Target, a DUF296 domain-containing protein from Caldisphaera sp.: MKHRIDKNFIIAKLDKDEDLMFQLENLAVLYNINAGIILTGIGMLKNFEVGYFNGSNYDSININERYELVSMHGSITKNEPRLHIHVGLASPKKELIGGHLIRATVDPLVELTILKIDGSFSRVYNPETNLKEFDPVI

Starting binder, an 88-residue minibinder: DDDDLDDDDDDDDLDEELEEIEERMEEIFRKRKRRARRNGDDSDDVREELRRMYREAKRDLLRFRRRRRRGGDDDDDLDFDFDLDDDQ

Modelled complex:
């Protein structure tokens, strides 16, 4: 992975066979990101898992083929889960799928930009939704 | 750089901060390894890539340490203690 910061923008290029979620966690630690916005991610992914929240857990699919990463957006918080990421992925036939990103491997690359914001974002459990919900205030 | 008497407390605080980051990187690495084993994804290729990524993260940390000790006089160095105020 190559990366740098310019003002509040962390710009990264991830290489083939890198773990996407692992490298995002490393960037969050390295740049001390306690409040972040994933502005964009484009490239290609393989060996990925995307889910749909069914009210209790994630209904997910695993795809081992290489898909085009056409959108990636999310938030980075101080506490777990630090990463909340949704993706859009296009098959070799250009059919679009997507959802909650659980895991992915980079192939051949991903280009991404993170906005670092001062202060912190949190995840706060809500028993009504059974989710650790984004809180930009606490 | 040679002013040990004047900078000892500042150097100790910086070294402690960087050590905490290394420990957090190690915990992320161990967590990813445990997940890989549970999921059956602990092939030699996967383990090799995780080690490579960890070594690169540690090299970046060492670059940050060098910049912090020198007072950040090189614009090409990564800034470990970065926020909006460091842009100016």
């Amino acid at each position: 992975m190559k990366h740098r910061i310019d003002k509040n923008f962390i710009i990264a290029k991830l290489d083939k066979d890198e773990d996407l979620m692992f490298q995002l966690e490393n960037l969050a630690v390295l740049y001390n990101i306690n409040a972040g916005i994933i502005l964009t991610g484009i490239g290609m992914l393989k060996n990925f898992e995307v889910g749909y929240f069914n009210g209790s857990n994630y209904d997910s699919i695993n795809i081992n083929e290489r898909y085009e990463l056409v959108s990636m957006h999310g938030s980075i918080t101080k506490n777990e889960p630090r990463l909340h990421i949704h993706v859009g992925l296009a098959s070799p036939k250009k059919e679009l799928i997507g959802g909650h990103l659980i895991r992915a491997t980079v192939d051949p690359l991903v280009e991404l930009t993170i906005l670092k914001i001062d202060g912190s974002f949190s995840r706060v459990y809500n028993p009504e939704t059974n989710l650790k919900e984004f809180d930009p205030v606490i | 750089d040679d002013d040990d008497l004047d900078d000892d407390d500042d150097d100790d605080d910086l070294d402690e901060e960087l050590e905490e980051i290394e420990e957090r990187m190690e915990e992320i690495f161990r967590k990813r390894k445990r997940r890989a084993r549970r999921n059956g994804d602990d092939s030699d290729d996967v383990r090799e890539e995780l080690r490579r990524m960890y070594r690169e993260a540690k090299r970046d940390l060492l670059r940050f340490r060098r910049r912090r000790r020198r007072g950040g006089d090189d614009d090409d160095d990564l800034d470990f203690d970065f926020d909006l105020d460091d842009d100016q």

The site centers on a target helix carrying F22, Q23, E25, N26, V29, L30 and Y31. Around it lie the target's H3 on a strand and its M1, D17, E18, D19, E80 and R82 in loops. The binder faces this surface with two helices. All structures and binding effects described here are computed, and none is measured. Each mutant is built on the reference, the best design so far, and compared with it.

Q: How does the starting binder respond to M25F+R52K, one change in each helix?

A: The mutant is predicted to bind worse. In the reference, binder M25 rests on target V29 and L30, and binder R52 forms a salt bridge with target E18. Phenylalanine is stiffer than methionine, and lysine keeps the charge but offers fewer hydrogen bonds than arginine. The mutant cannot be placed reliably on the target, so its contacts and the share of each change are unknown.

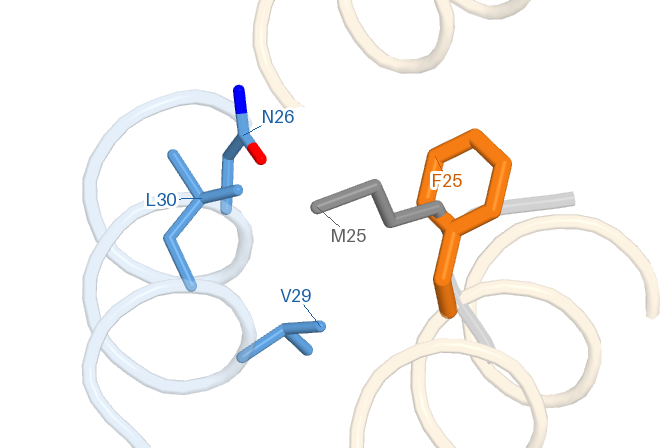
M25F near target N26, V29 and L30, with the old side chain in gray, the new one in orange and target residues in blue. Only one of the repeated predictions is pictured each time, with dashes for its possible hydrogen bonds; the description keeps to bonds found in a majority of the models.

Q: What if R52K is paired with a change in helix 1, as R32V+R52K?

A: This pair is predicted to diminish binding sharply. Binder R32 lies against target F22 and D19 and pairs with the latter's charge. Valine is short and neutral, so it cannot make that salt bridge. No dependable pose emerges, and R52K may contribute to the loss.

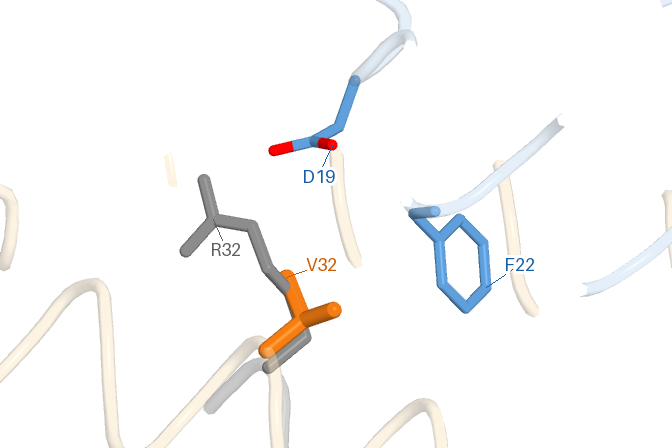
R32V beside target D19 and F22.

Q: What comes of I28F+D41V, in helix 1 and the loop that follows it?

A: Predicted binding is much worse. Binder I28 nestles among target F22, E25 and V29, whereas binder D41 only grazes target R103. An aromatic ring may be too bulky for the space isoleucine fills, but the mutant's position is uncertain and neither change is tested alone.

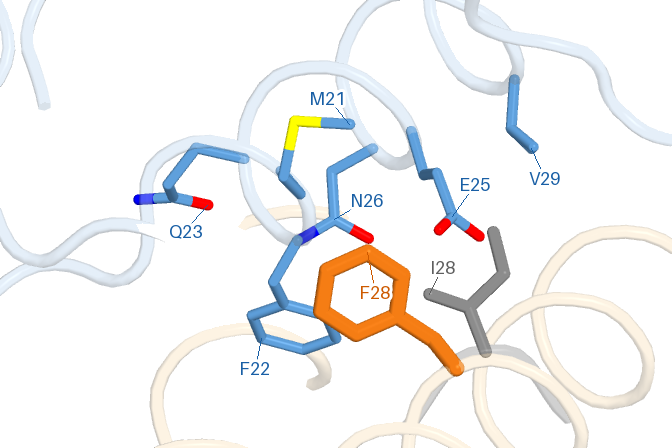
I28F overlaid on the earlier pose, among target F22, E25, N26 and V29.

Q: How does K31H+E56R, spanning both helices, fare?

A: It is predicted to bind far worse. Binder K31 bridges to target E25 and E80, a job poorly suited to the shorter, mostly neutral histidine. Binder E56 hydrogen-bonds to the backbone of target M1 and sits near the like-charged target E18. Arginine might seem a good partner for E18, yet the pair yields no trustworthy pose in which to check.

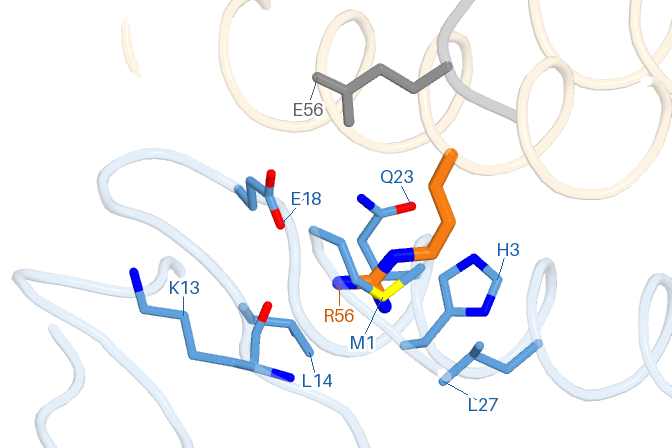
E56R overlaid on the earlier pose, near target M1, H3, E18 and Q23.

Q: What about D41Y+D87E, both in binder loops?

A: The changes are predicted to diminish binding. Binder D41 merely brushes target R103, and binder D87 has no lasting contact with the target. The mutant's placement is unresolved, and these sparse contacts do not explain the result.

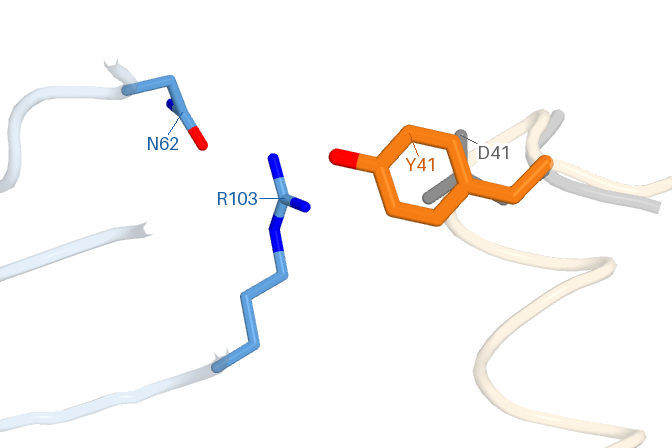
D41Y overlaid on the earlier pose, near target N62 and R103.

Q: What happens with F64W+L84M, in helix 2 and the binder's tail?

A: The mutant is expected to bind worse. Binder F64 covers target L30 and Y31, while binder L84 makes no consistent contact. The larger tryptophan may fit that patch less well, though this is a guess without a reliable model of the complex.

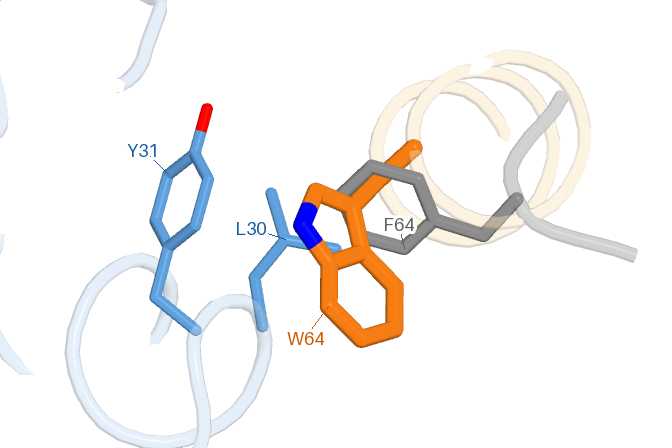
F64W beside target L30 and Y31.

Q: How does the binder take I21E+L50I, with a change in each helix?

A: A large drop in binding is predicted. Binder I21 touches target V29, and binder L50 touches target F22. Glutamate brings charge to a nonpolar contact, and isoleucine branches closer to the backbone than leucine. Either could disturb the packing, but no clear binding mode emerges to say which.

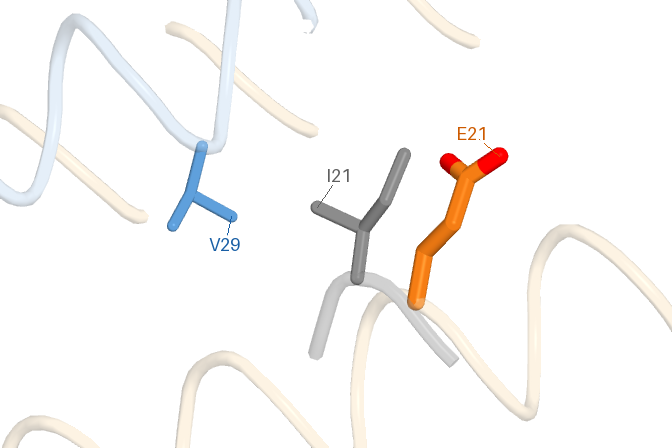
I21E overlaid on the earlier pose, next to target V29.

Q: What does K31D+L84E do, adding acids to helix 1 and the tail?

A: It is predicted to diminish binding. Aspartate reverses the charge with which binder K31 engages target E25 and E80, so repulsion is plausible. Binder L84 has no regular target partner to lose. The new pose is too uncertain to confirm this reading.

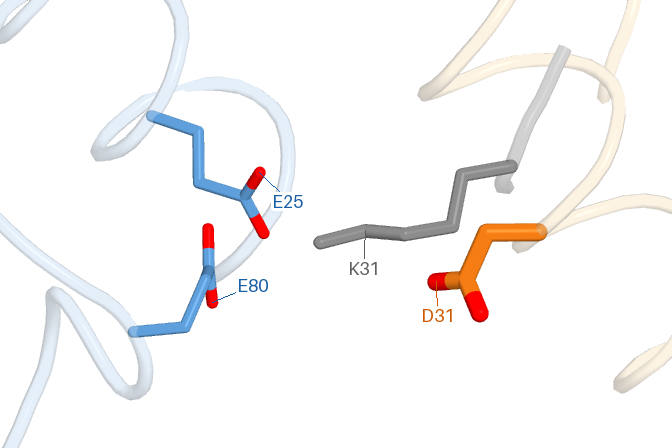
K31D overlaid on the earlier pose, facing target E25 and E80.

Q: And R24Y+D87E, again in helix 1 and the tail?

A: This mutant is predicted to bind much worse. Binder R24 leans on target V29 near the like-charged target R82, while binder D87 makes no stable contact. Tyrosine would remove that repulsion but replace a flexible chain with a rigid ring. With no credible pose, the cause stays open.

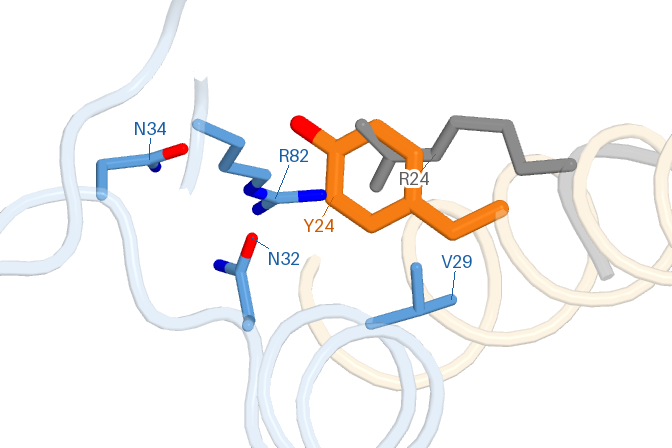
R24Y near target V29, N32, N34 and R82.

Q: What is the effect of R52L by itself, in helix 2?

A: R52L is predicted to diminish binding greatly. Leucine cannot reproduce the salt bridge from binder R52 to target E18, and the mutant finds no well-defined position. This single change suggests that a long polar side chain matters here. Charge alone may not suffice, since both R52K mutants also rank lower, although each carries another change.

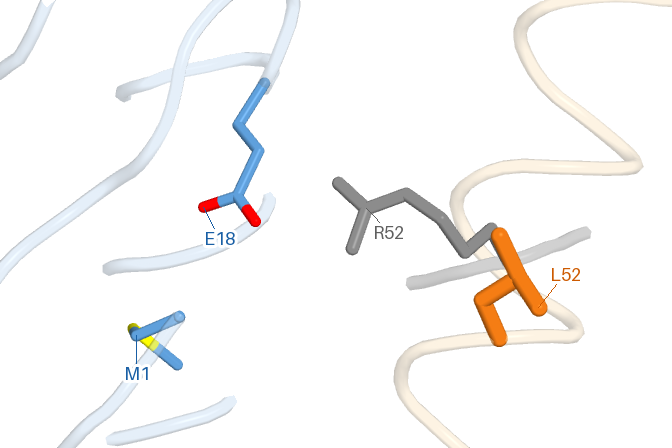
R52L overlaid on the earlier pose, near target M1 and E18.

Q: How does I28R+R52M, altering both helices, compare?

A: It binds far worse in the prediction. Arginine puts a charge where binder I28 meets target F22, E25 and V29, a largely nonpolar setting despite the glutamate. Methionine has length but cannot pair with target E18 as binder R52 does. Both could hurt, and the complex is too uncertain to separate them.

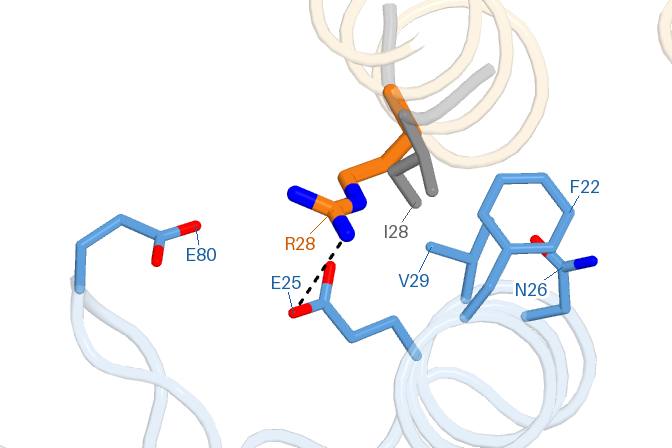
I28R among target F22, E25, N26, V29 and E80.

Q: What follows from F29Y+K31R, both in helix 1?

A: The pair is predicted to diminish binding severely. Binder F29 sits against target F22, and tyrosine adds a hydroxyl to that oily contact. Arginine retains the charge that binder K31 offers target E25 and E80. Both changes look conservative, yet the mutant has no convincing placement.

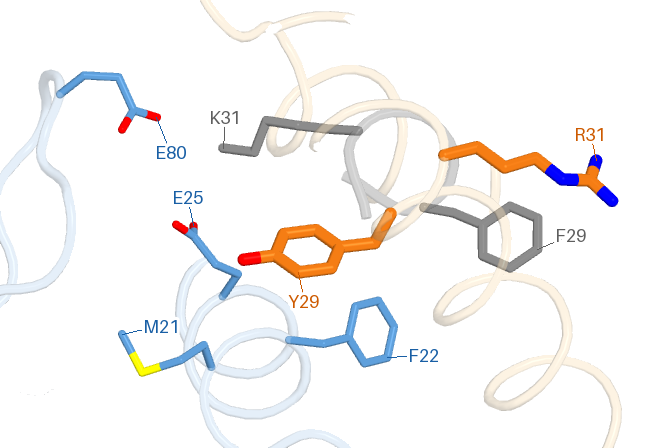
F29Y+K31R with target M21, F22, E25 and E80.

Q: What if K31R is joined by its neighbor, as K31R+R32H?

A: This pair is predicted to boost binding and becomes the reference. Binder R31 keeps the salt bridges to target E25 and E80. Binder H32 gives up arginine's bridge to target D19, stays against target F22, touches target M21 and hydrogen-bonds to target E25. A compact polar ring seems to suit this border between nonpolar and acidic surface, though neither change earns the credit alone. Arginine is evidently tolerated at position 31, which casts suspicion on F29Y in the previous mutant.

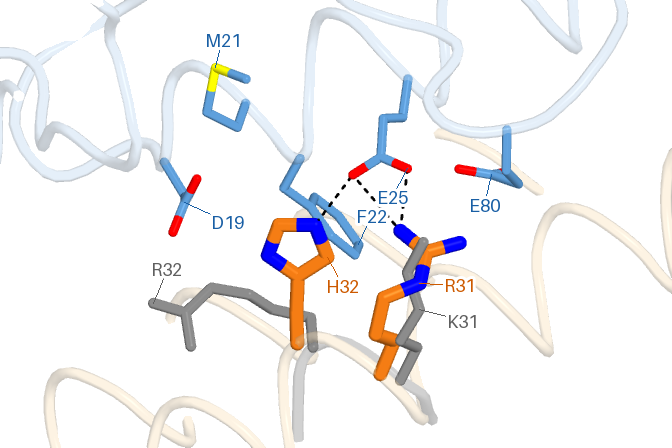
K31R+R32H with target D19, M21, F22, E25 and E80.

Q: With K31R+R32H carried forward, what does D60L do in helix 2?

A: The mutant is predicted to bind better and takes over as the reference. Binder D60 hydrogen-bonds to target H3 and lies against H3 and target L30. Leucine forfeits the hydrogen bond but packs against target M1, N26 and L30, probably a better match than a charge in these partly nonpolar surroundings. The binder also shifts: its M25 reaches target N26, while its L50 leaves target F22.

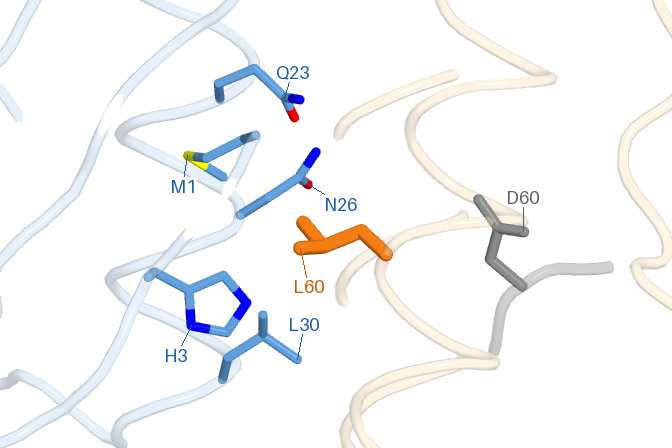
D60L near target M1, H3, Q23, N26 and L30, with the old binder overlaid on the new pose.

Q: What does E56D+R63Q, both in helix 2, do to this reference?

A: It is predicted to boost binding, and both changes are kept. Binder E56 presses against the like-charged target E18. The shorter aspartate remains nearby but no longer packs against it, which may ease the repulsion. Binder Q63 hydrogen-bonds to target H3, where arginine has no steady partner. Either change or both could account for the gain.

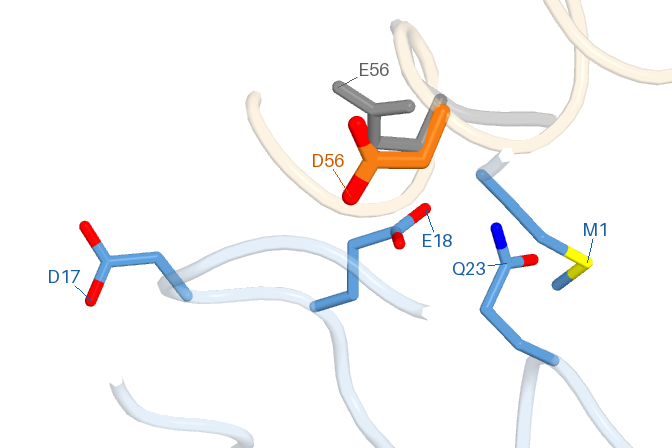
E56D near target M1, D17, E18 and Q23.

Q: How does M25F+M53Y, placing a ring on each helix, turn out?

A: It is predicted to bind far worse. Binder F25 keeps methionine's contact with target N26 but trades target L30 for V29. Binder M53 rests on target F22, whereas Y53 lies against target M1 and N26 and hydrogen-bonds to target Q23. The pose moves, parting binder I21 from target V29 and binder F29 from target F22. The lost nonpolar packing may outweigh the new contacts.

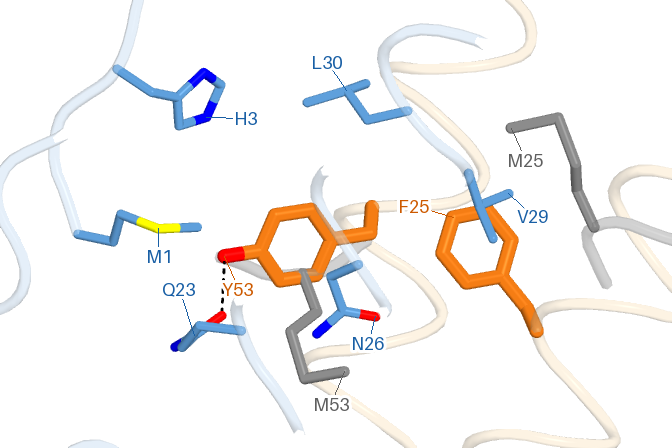
M25F+M53Y near target M1, Q23, N26, V29 and L30, with the old binder overlaid on the new pose.

Q: What happens with L60D, which restores the starting residue in helix 2?

A: The reversal is predicted to diminish binding markedly. Binder L60 now contacts target M1, H3 and L30, while aspartate hydrogen-bonds to H3 and loses the other two. The binder shifts, gaining a salt bridge from its D41 to target R103 but losing the contact of its M25 with target N26. Both directions of this swap favor leucine, apparently for its nonpolar packing.

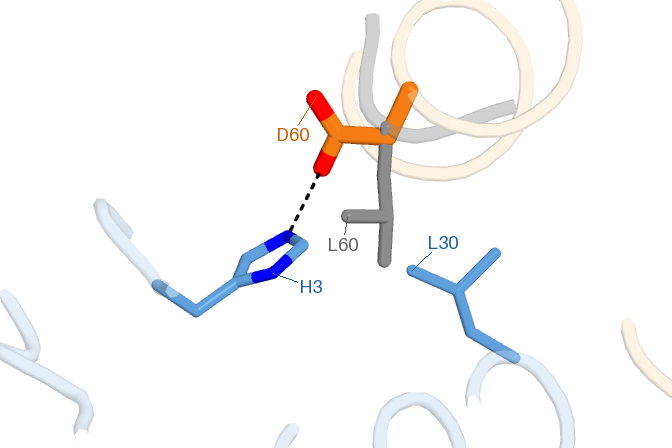
L60D beside target H3 and L30, with the old binder overlaid on the new pose.

Q: What about M25F+E48R, in helices 1 and 2?

A: Predicted binding is essentially unchanged, so the reference stays. Binder F25 retains methionine's contacts with target N26 and L30 and adds target V29. Binder position 48 has no persistent target contact with either side chain. Phenylalanine can thus be accommodated here, which points toward M53Y as the larger problem in M25F+M53Y without proving it.

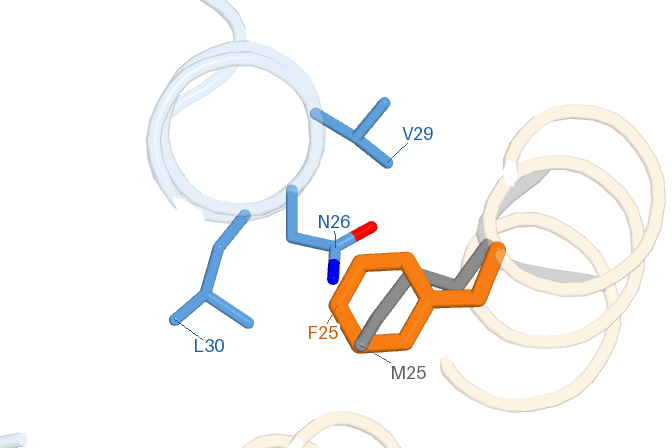
M25F against target N26, V29 and L30.

The best design overall carries K31R+R32H+E56D+D60L+R63Q. It is predicted to bind far better than the starting binder, and its interface is modelled with confidence.

Final binder: DDDDLDDDDDDDDLDEELEEIEERMEEIFRRHKRRARRNGDDSDDVREELRRMYRDAKRLLLQFRRRRRRGGDDDDDLDFDFDLDDDQ

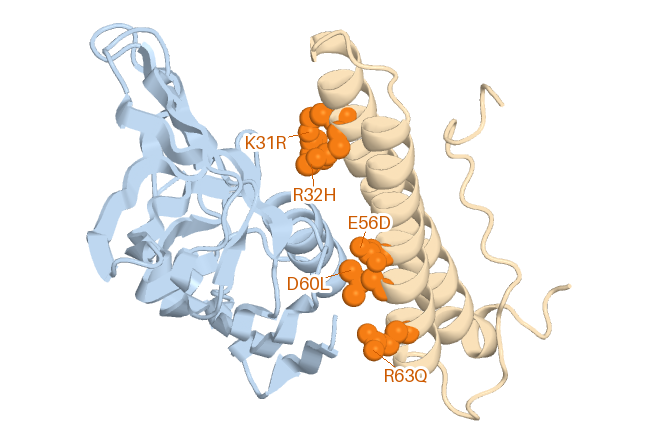
The whole final complex, with the target in pale blue, the binder in pale orange and side chains that differ from the start as orange spheres.

The predictions favor a nonpolar cover for the target helix. Binder I28, F29, M53 and A57 gather around target F22, binder I21 and R24 meet target V29, and binder M25, L60 and F64 cover target L30. The clearest preference is leucine over aspartate at binder position 60, while position 25 appears to accept methionine or phenylalanine.

Around that core, they favor a long positive side chain at binder position 31 for target E25 and E80, together with histidine at 32 for target F22 and E25. Arginine is preferred at binder position 52, where it finally hydrogen-bonds to the backbone of target D17. A short aspartate at binder position 56 is favored together with glutamine at 63, which joins binder R67 in hydrogen-bonding to target H3.

The predictions argue against an acid at binder position 60 and a nonpolar residue at 52. More tentatively, because the evidence comes from paired changes, they discourage charges at binder positions 21 and 28, larger rings at 28, 29, 53 and 64, and loss of the positive charge at 31.